The nanobody covers a patch on an ExbD/TolR family protein from Pseudomonas viridiflava where the end of a helix lies beside short stretches of β-strand. Aliphatic side chains sit between these elements, and the surrounding rim carries amides, acidic residues and a histidine.

Target sequence: TAPLLSNAIALNLPETVATGEATQQHAVAVSVDATGQVFLDANITSMDQLPATLLNLHQQEPDIAITLRADRSAEYGKVAQVLADVRNAGITQLSVITETP

Starting nanobody: QVQLVESGGGSVQAGGSLRLSCVASGDTSSTNALGWFRQAPGKEREGVAALNRRSGSTYYADSVKGRFTVSLDNAKNTVYLQMNSLKPEDTALYYCAAARYFLGWNSGKLLGGYWGQGTQVTVSA

In silico complex, binder last:
Amino acid sequence: TAPLLSNAIALNLPETVATGEATQQHAVAVSVDATGQVFLDANITSMDQLPATLLNLHQQEPDIAITLRADRSAEYGKVAQVLADVRNAGITQLSVITETP
Amino acid sequence: QVQLVESGGGSVQAGGSLRLSCVASGDTSSTNALGWFRQAPGKEREGVAALNRRSGSTYYADSVKGRFTVSLDNAKNTVYLQMNSLKPEDTALYYCAAARYFLGWNSGKLLGGYWGQGTQVTVSA
Repeated sequence: TAPLLSNAIALNLPETVATGEATQQHAVAVSVDATGQVFLDANITSMDQLPATLLNLHQQEPDIAITLRADRSAEYGKVAQVLADVRNAGITQLSVITETP
Repeated sequence: QVQLVESGGGSVQAGGSLRLSCVASGDTSSTNALGWFRQAPGKEREGVAALNRRSGSTYYADSVKGRFTVSLDNAKNTVYLQMNSLKPEDTALYYCAAARYFLGWNSGKLLGGYWGQGTQVTVSA
């Protein structure tokens, strides 16, 4: 398997997901905590509302970037659902940051 | 930090007009969503009118379409709400909001956002 395939989440990232803070100023964080609660930056949201919200964000800013932050104990299924919602909204600039204890 | 100062509220008879102003100060470089929300006593805050200065998108609540107009003067960092044909049901505390995005139009949830203190609009029958 090519390394690019083994990094499927990274393959959805634009040309360079720089660690520079300037490019991340336009990124919206989607977080999943240990209980499976979903956040957009500091705002509580729900898995049910997330698809519509991401579509709205993409319509407001077509080049929006999403940073996914997931607690390392978060359920894989919930994290996978967030990734699907991001892709289904048409958002192509995605980076994943796993929160460590 | 962004500070928002509303003005232009007051009392008016039904059918009248008011223009609200909201002056933004501070670092507004990341607050492209600008708009007005209102809250009547005993009710949830609701979106009234908004624009996104980067995309050009606008939004109006169904209850105000055709009567209210939101506009922006970038040179003055001022967002306006022109309210025409006012009705008693428009009576509320009107808040200016600026944010990276408005997340829920009827919920008033802001992403990366700031609220003004509010200006009262009272419309008498």

All structures and outcomes here are computed, so statements about binding are predictions and not measurements. Numbering runs sequentially along each chain, without an antibody scheme. Each candidate carries substitutions in the nanobody and is compared with the template, the best design up to that point.

At the start, CDR3 provides most of the interface. Its Y101 lies against target V28, L57, Q60, E61 and I64, while R100 hydrogen-bonds to the backbone of target H26 and A27 and pairs with D41. The nanobody's F102 backbone bonds to target Q60, its L103 rests on L40 and N43, and its L111 on V28 and D41. From CDR2, R54 forms salt bridges with target E61 and D63.

The first candidate combines S55H, Y101K and L110N, and is predicted to destabilize the complex. No reliable pose emerges. S55 and L110 only graze the target, whereas Y101 has broad contacts and a hydrogen bond to target E61. Putting a charged lysine on that partly hydrophobic patch is the likeliest cost, though the substitutions are not separated.

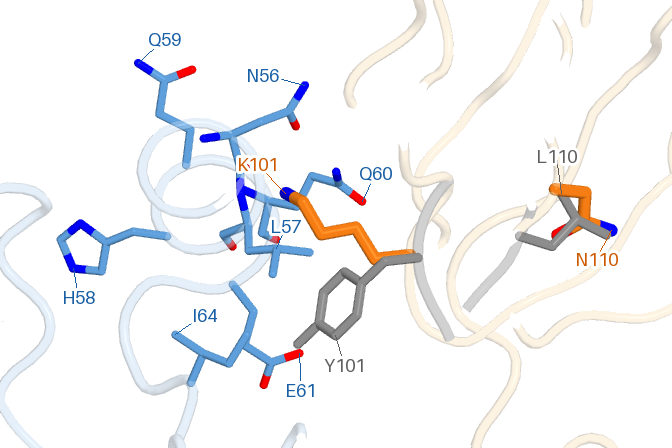
Y101K and L110N overlaid on the template pose near target L57, Q60, E61 and I64, with old side chains gray, new ones orange and target residues blue. Each close-up shows one of several predicted models, with close polar atoms joined by dashes; a bond that most other predictions lack is treated as absent in the text.

With R54H, R100F and L111Y, the modelled interaction gets weaker, and the nanobody has no dependable placement. Both arginines pair with target carboxylates in the template, which phenylalanine cannot do and a mostly neutral histidine does poorly. Tyrosine also adds bulk beside target V28. Any of these could contribute.

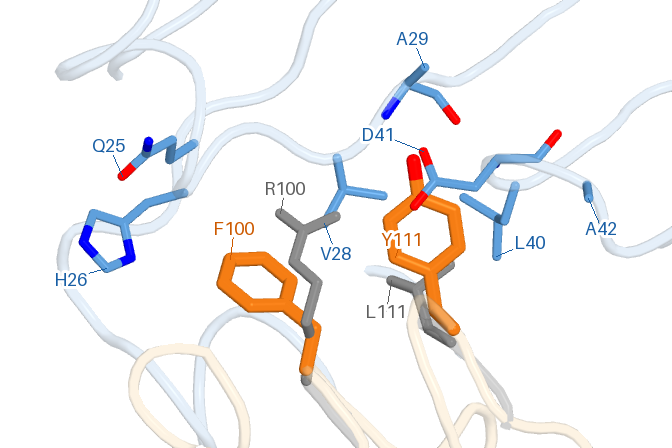
R100F and L111Y overlaid on the template pose near target H26, V28, L40 and D41.

Pairing S30R with Y101L gives a large predicted gain. In CDR1, where serine has no steady partner, R30 stacks against target H26, hydrogen-bonds to it and forms a salt bridge with E61. L101 gives up the tyrosine's contacts and lies on target N56 as the pose shifts. R100 trades target D41 for E61 and loses its bond to A27; R54 gives up its E61 salt bridge and leans on target Q60, to which N52 now hydrogen-bonds. The added charge and the smaller side chain may both favor this arrangement. This becomes the template.

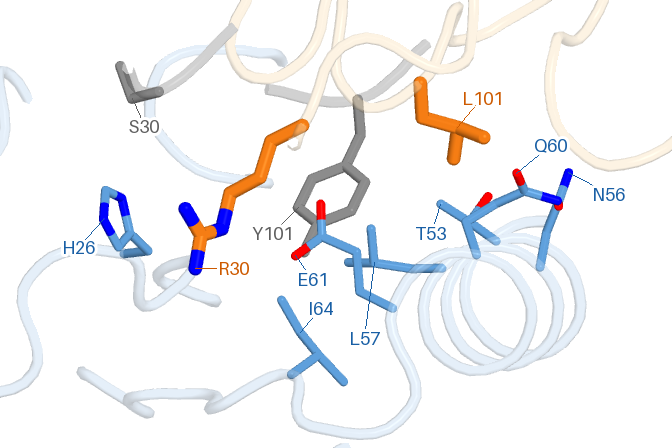
Y101L and S30R with target H26, N56, L57, Q60 and E61.

L101R with K109F brings a large predicted loss and leaves the pose uncertain. K109 only skims target N43 and I44, while L101 rests on the helix at N56. A long, charged arginine may suit that spot poorly, but the new phenylalanine could share the blame.

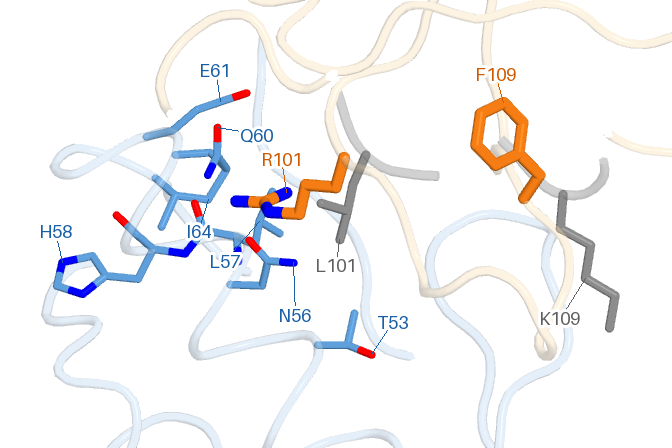
L101R and K109F overlaid on the template pose near target T53, N56, L57 and Q60.

N32V, on its own, is predicted to destabilize the complex severely, and no convincing pose remains. N32 makes only glancing contact with target Q60, so the contacts do not explain the effect. The asparagine may help shape CDR1 in a way that a β-branched valine cannot.

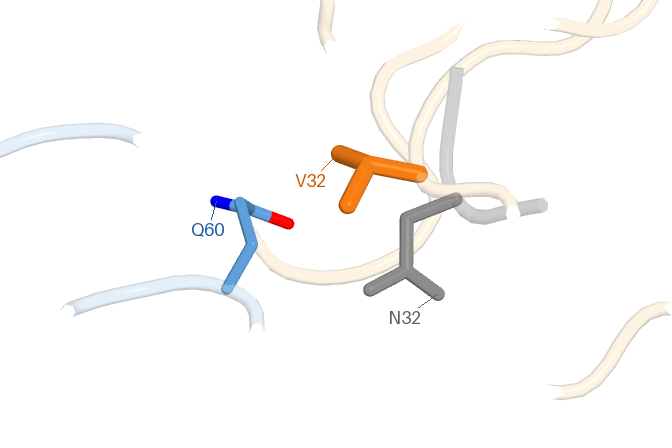
N32V overlaid on the template pose beside target Q60.

R54G makes the modelled interaction weaker. Here the arginine lies against target Q60 and hydrogen-bonds to the backbone of Q59; glycine keeps neither contact, and the bond from the nanobody's N52 to Q60 also goes. New packing of R100 on target H26 and L103 on L40 does not compensate, suggesting that CDR2 needs its hold on the helix end.

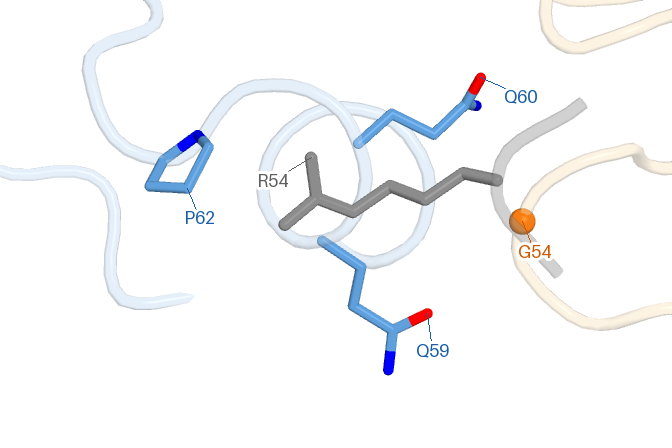
R54G with target Q59, Q60 and P62.

For R30T with L101D, the prediction is a large loss, with no well-defined complex. Threonine is too short to reproduce the arginine's reach to target H26 and has no charge to offer E61. Aspartate, meanwhile, replaces a nonpolar contact on target N56 with a negative charge near an already acidic rim. Either could account for it.

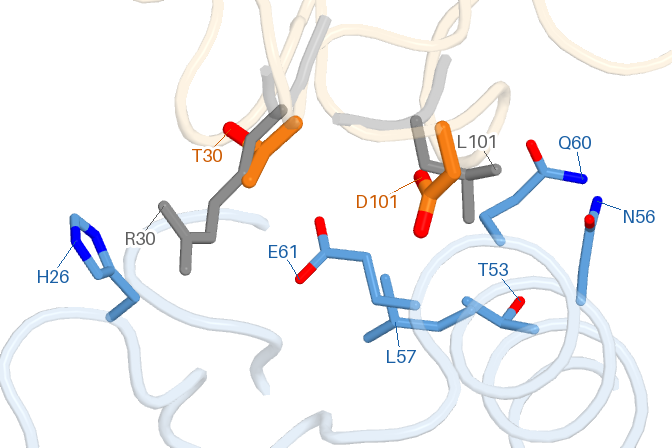
R30T and L101D overlaid on the template pose near target H26, N56, Q60 and E61.

N52W and R100N together are predicted to destabilize the complex greatly, and the placement becomes unreliable. Tryptophan puts a large ring where a small amide bonds to target Q60. Asparagine lacks the length and charge with which R100 joins the target's H26 backbone to E61. Both polar attachments are probably disturbed.

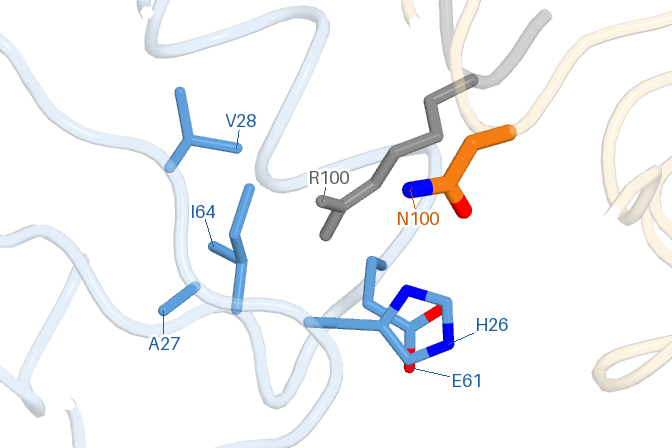
R100N with target H26, A27, V28 and E61.

With R100Y and L101I, the modelled interaction gets much weaker, again without a trustworthy pose. Tyrosine cannot keep the salt bridge to target E61, and isoleucine moves the branch point toward the backbone where leucine meets target N56. The lost charge is the more obvious suspect, but isoleucine is not tested alone.

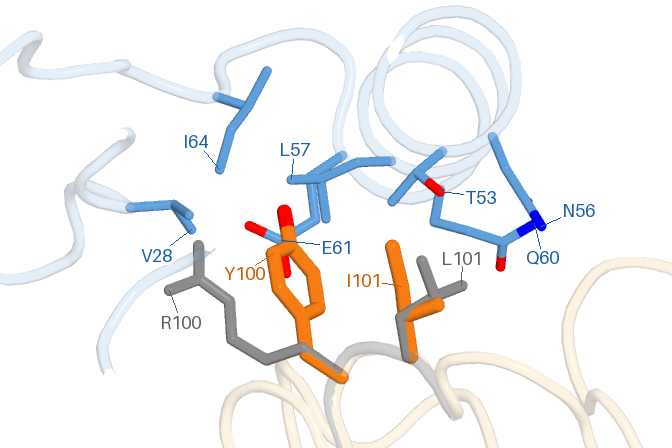
R100Y and L101I overlaid on the template pose near target V28, N56, L57 and E61.

The single substitution L111I yields a predicted gain. Leucine touches target V28, L40, D41 and L57, while isoleucine keeps only V28, so the benefit seems to come from the accompanying shift in pose. L101 now rests on target Q60, the F102 backbone bonds to that glutamine, and R54 pairs with target D63. These apparently outweigh the Q60 contacts that N52 and R54 lose. I111 is carried into the template.

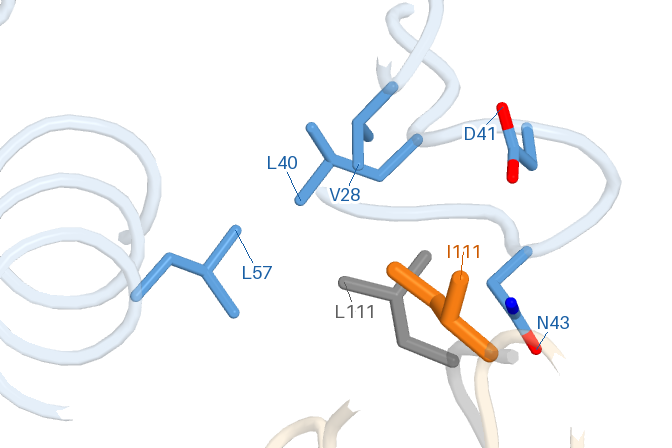
L111I with target V28, L40, D41, N43 and L57.

R54K is predicted to destabilize the complex. In this template the arginine lies on target P62 and forms a salt bridge with D63, whereas lysine finds no lasting contact. Charge alone is evidently insufficient; the reach and flat guanidinium group of arginine probably matter too.

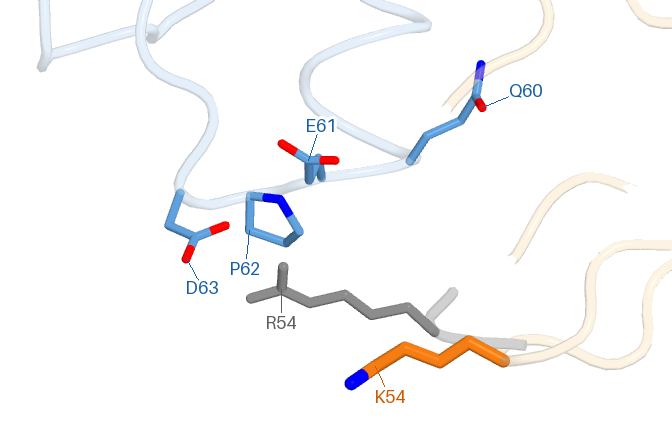
R54K with target Q60, E61, P62 and D63.

A33V combined with L110Y results in a large predicted loss. Valine, like alanine, only brushes target Q60, and position 110 actually acquires a backbone hydrogen bond to target N43. These contacts do not account for the outcome, although extra bulk at 33 could disturb the nanobody's own loop packing.

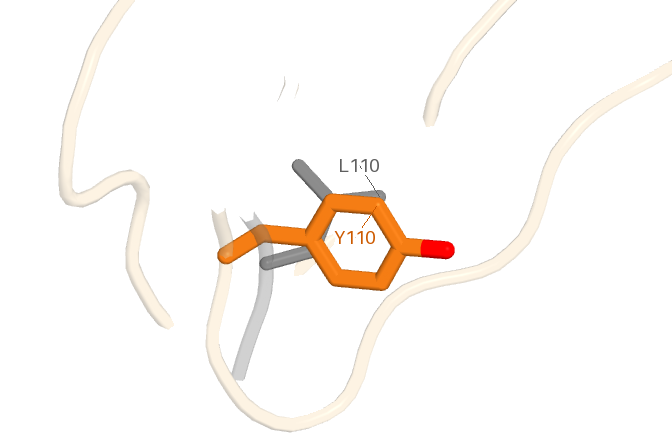
L110Y, with no target residue close enough to be drawn.

With N52Q, F102W and L110Y, the modelled interaction gets stronger. The longer Q52 both hydrogen-bonds to target Q60 and lies against it, and W102 keeps the backbone bond to Q60 while adding contact through its ring. Y110 bonds through its backbone to target N43, and I111 extends to target L57, although R54 loses its D63 salt bridge. Enclosing Q60 more fully is a plausible reason, but no one substitution can take the credit. All three enter the template, and the tolerance of Y110 here points toward A33V as the previous candidate's problem.

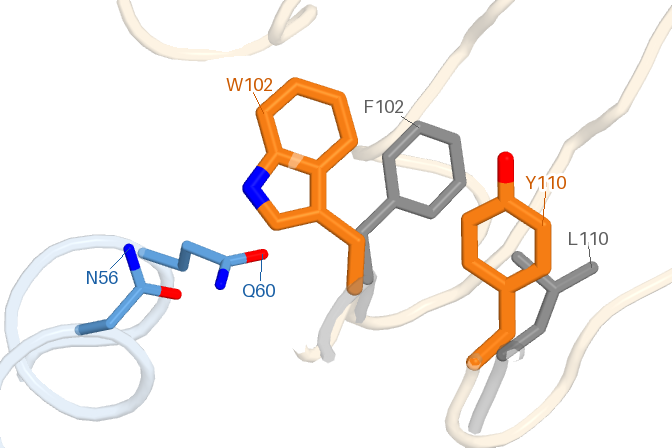
F102W and L110Y with target N56 and Q60.

W102L, Y110P and I111L together are predicted to destabilize the complex substantially. Leucine at 102 retains the backbone bond to target Q60 but not the packing. Proline, which has no backbone NH and restricts the loop, loses the bond to target N43. At 111, leucine moves from target V28 and L57 to D41. A new hydrogen bond from the nanobody's S107 to N43 appears too little to offset all this.

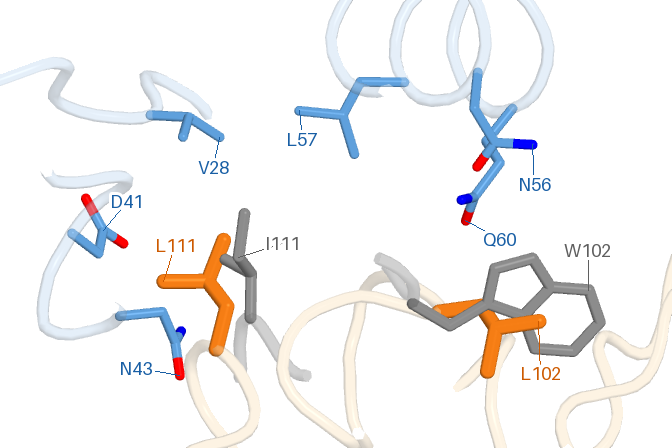
I111L and W102L with target V28, D41, N43, L57 and Q60.

N32D, R100L and L101F produce a large predicted loss, and no pose is well supported. Leucine cannot make the arginine's polar links to target H26 and E61. Phenylalanine enlarges a side chain now seated against target L57 and Q60, and aspartate introduces charge near Q60. Their separate effects are unresolved.

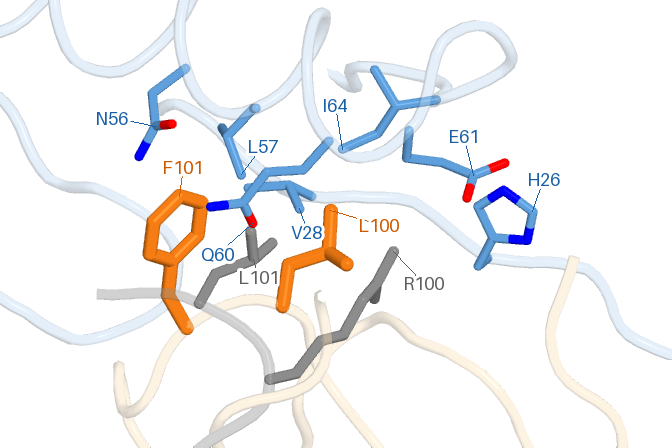
L101F and R100L with target H26, V28, L57, Q60 and E61.

S107T leaves the modelled interaction essentially unchanged. Neither serine nor threonine has a persistent partner on the target, so the added methyl group seems to have little to act on. The template keeps its serine.

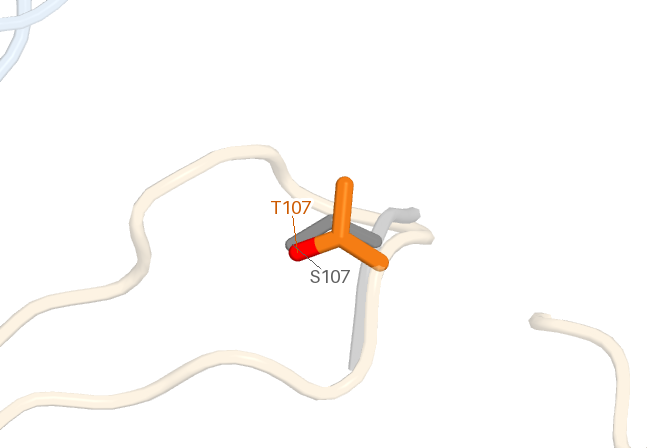
S107T, with no target residue near enough to be shown.

The reversion L101Y is predicted to destabilize the complex sharply, leaving no reliable pose. Tyrosine makes extensive contacts in the starting design, but the nanobody has since shifted, and leucine now fits against target L57 and Q60. The ring is probably too large for this arrangement: a side chain's value depends on the pose around it.

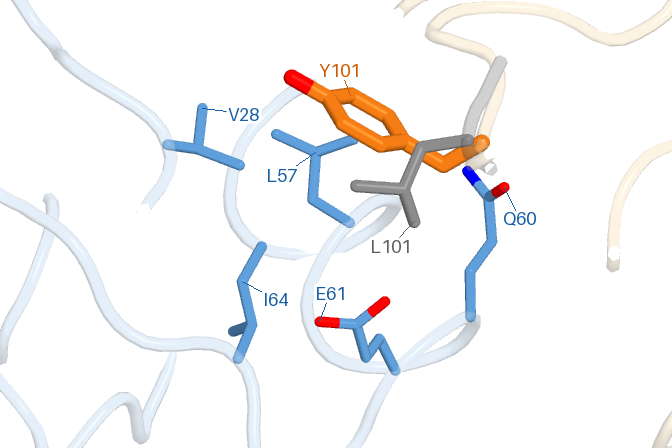
L101Y overlaid on the template pose near target V28, L57, Q60, E61 and I64.

W102H alone makes the modelled interaction much weaker, and the placement turns uncertain. Histidine could in principle make the same backbone bond to target Q60, so the difference likely lies in the side chain. A small, polar imidazole offers less surface than the indole, and less than the phenylalanine that serves in earlier templates.

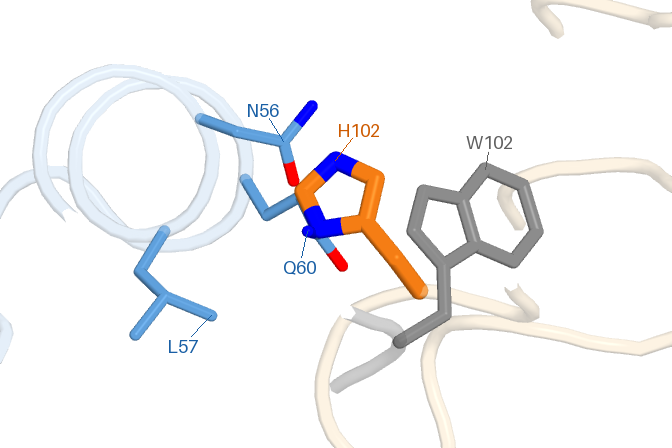
W102H overlaid on the template pose near target N56, L57 and Q60.

L101S gives a large predicted loss. Serine scarcely reaches target L57 and Q60, and the nanobody's I111 slips from L57 toward target D41. Taken with the tyrosine result, this suggests that position 101 needs enough nonpolar volume to meet the helix without crowding it.

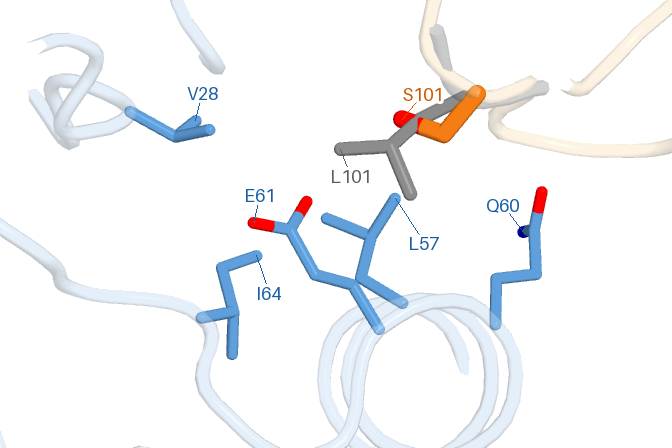
L101S with target V28, L57, Q60, E61 and I64.

The best design overall carries S30R, N52Q, Y101L, F102W, L110Y and L111I. Its interface is modelled with confidence, and it shows a large predicted gain over the start.

Final nanobody: QVQLVESGGGSVQAGGSLRLSCVASGDTSRTNALGWFRQAPGKEREGVAALQRRSGSTYYADSVKGRFTVSLDNAKNTVYLQMNSLKPEDTALYYCAAARLWLGWNSGKYIGGYWGQGTQVTVSA

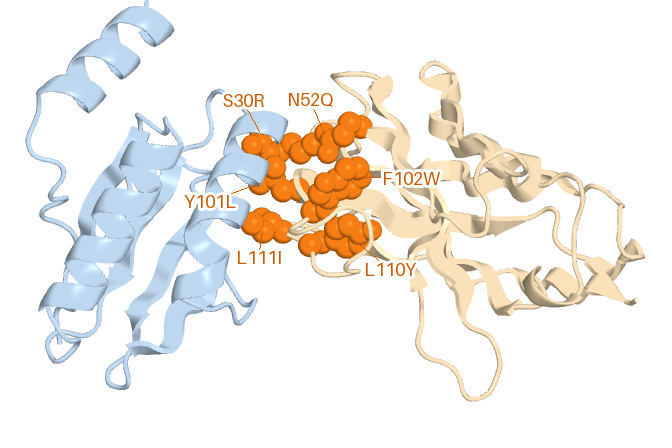
The final complex, with the target pale blue, the nanobody pale orange and side chains that differ from the start as orange spheres.

The predictions favor a binder that surrounds target Q60 at the helix end, with a glutamine at 52 to hydrogen-bond to it, a large aromatic at 102 whose backbone also bonds to it, and leucine at 101 spanning Q60 and L57. The neighboring hydrophobic surface suits medium-sized aliphatic side chains, with I111 on target V28 and L57, and L103 on target L40 and N43. Position 110 contributes through its backbone to target N43, which argues against proline there.

On the rim, the predictions favor arginines. R100 links target H26 and E61, R30 lies on H26, and every candidate that replaces either fares worse, though always alongside other substitutions. Arginine at 54 is preferred to glycine or lysine in the templates where they are tried, even though its salt bridge does not persist.

The changes to avoid are a much larger or smaller side chain at 101, probably a charged one as well, and histidine at 102. Valine is disfavored at 32 and probably at 33, despite how little these CDR1 positions touch the target, while position 107 accepts either serine or threonine.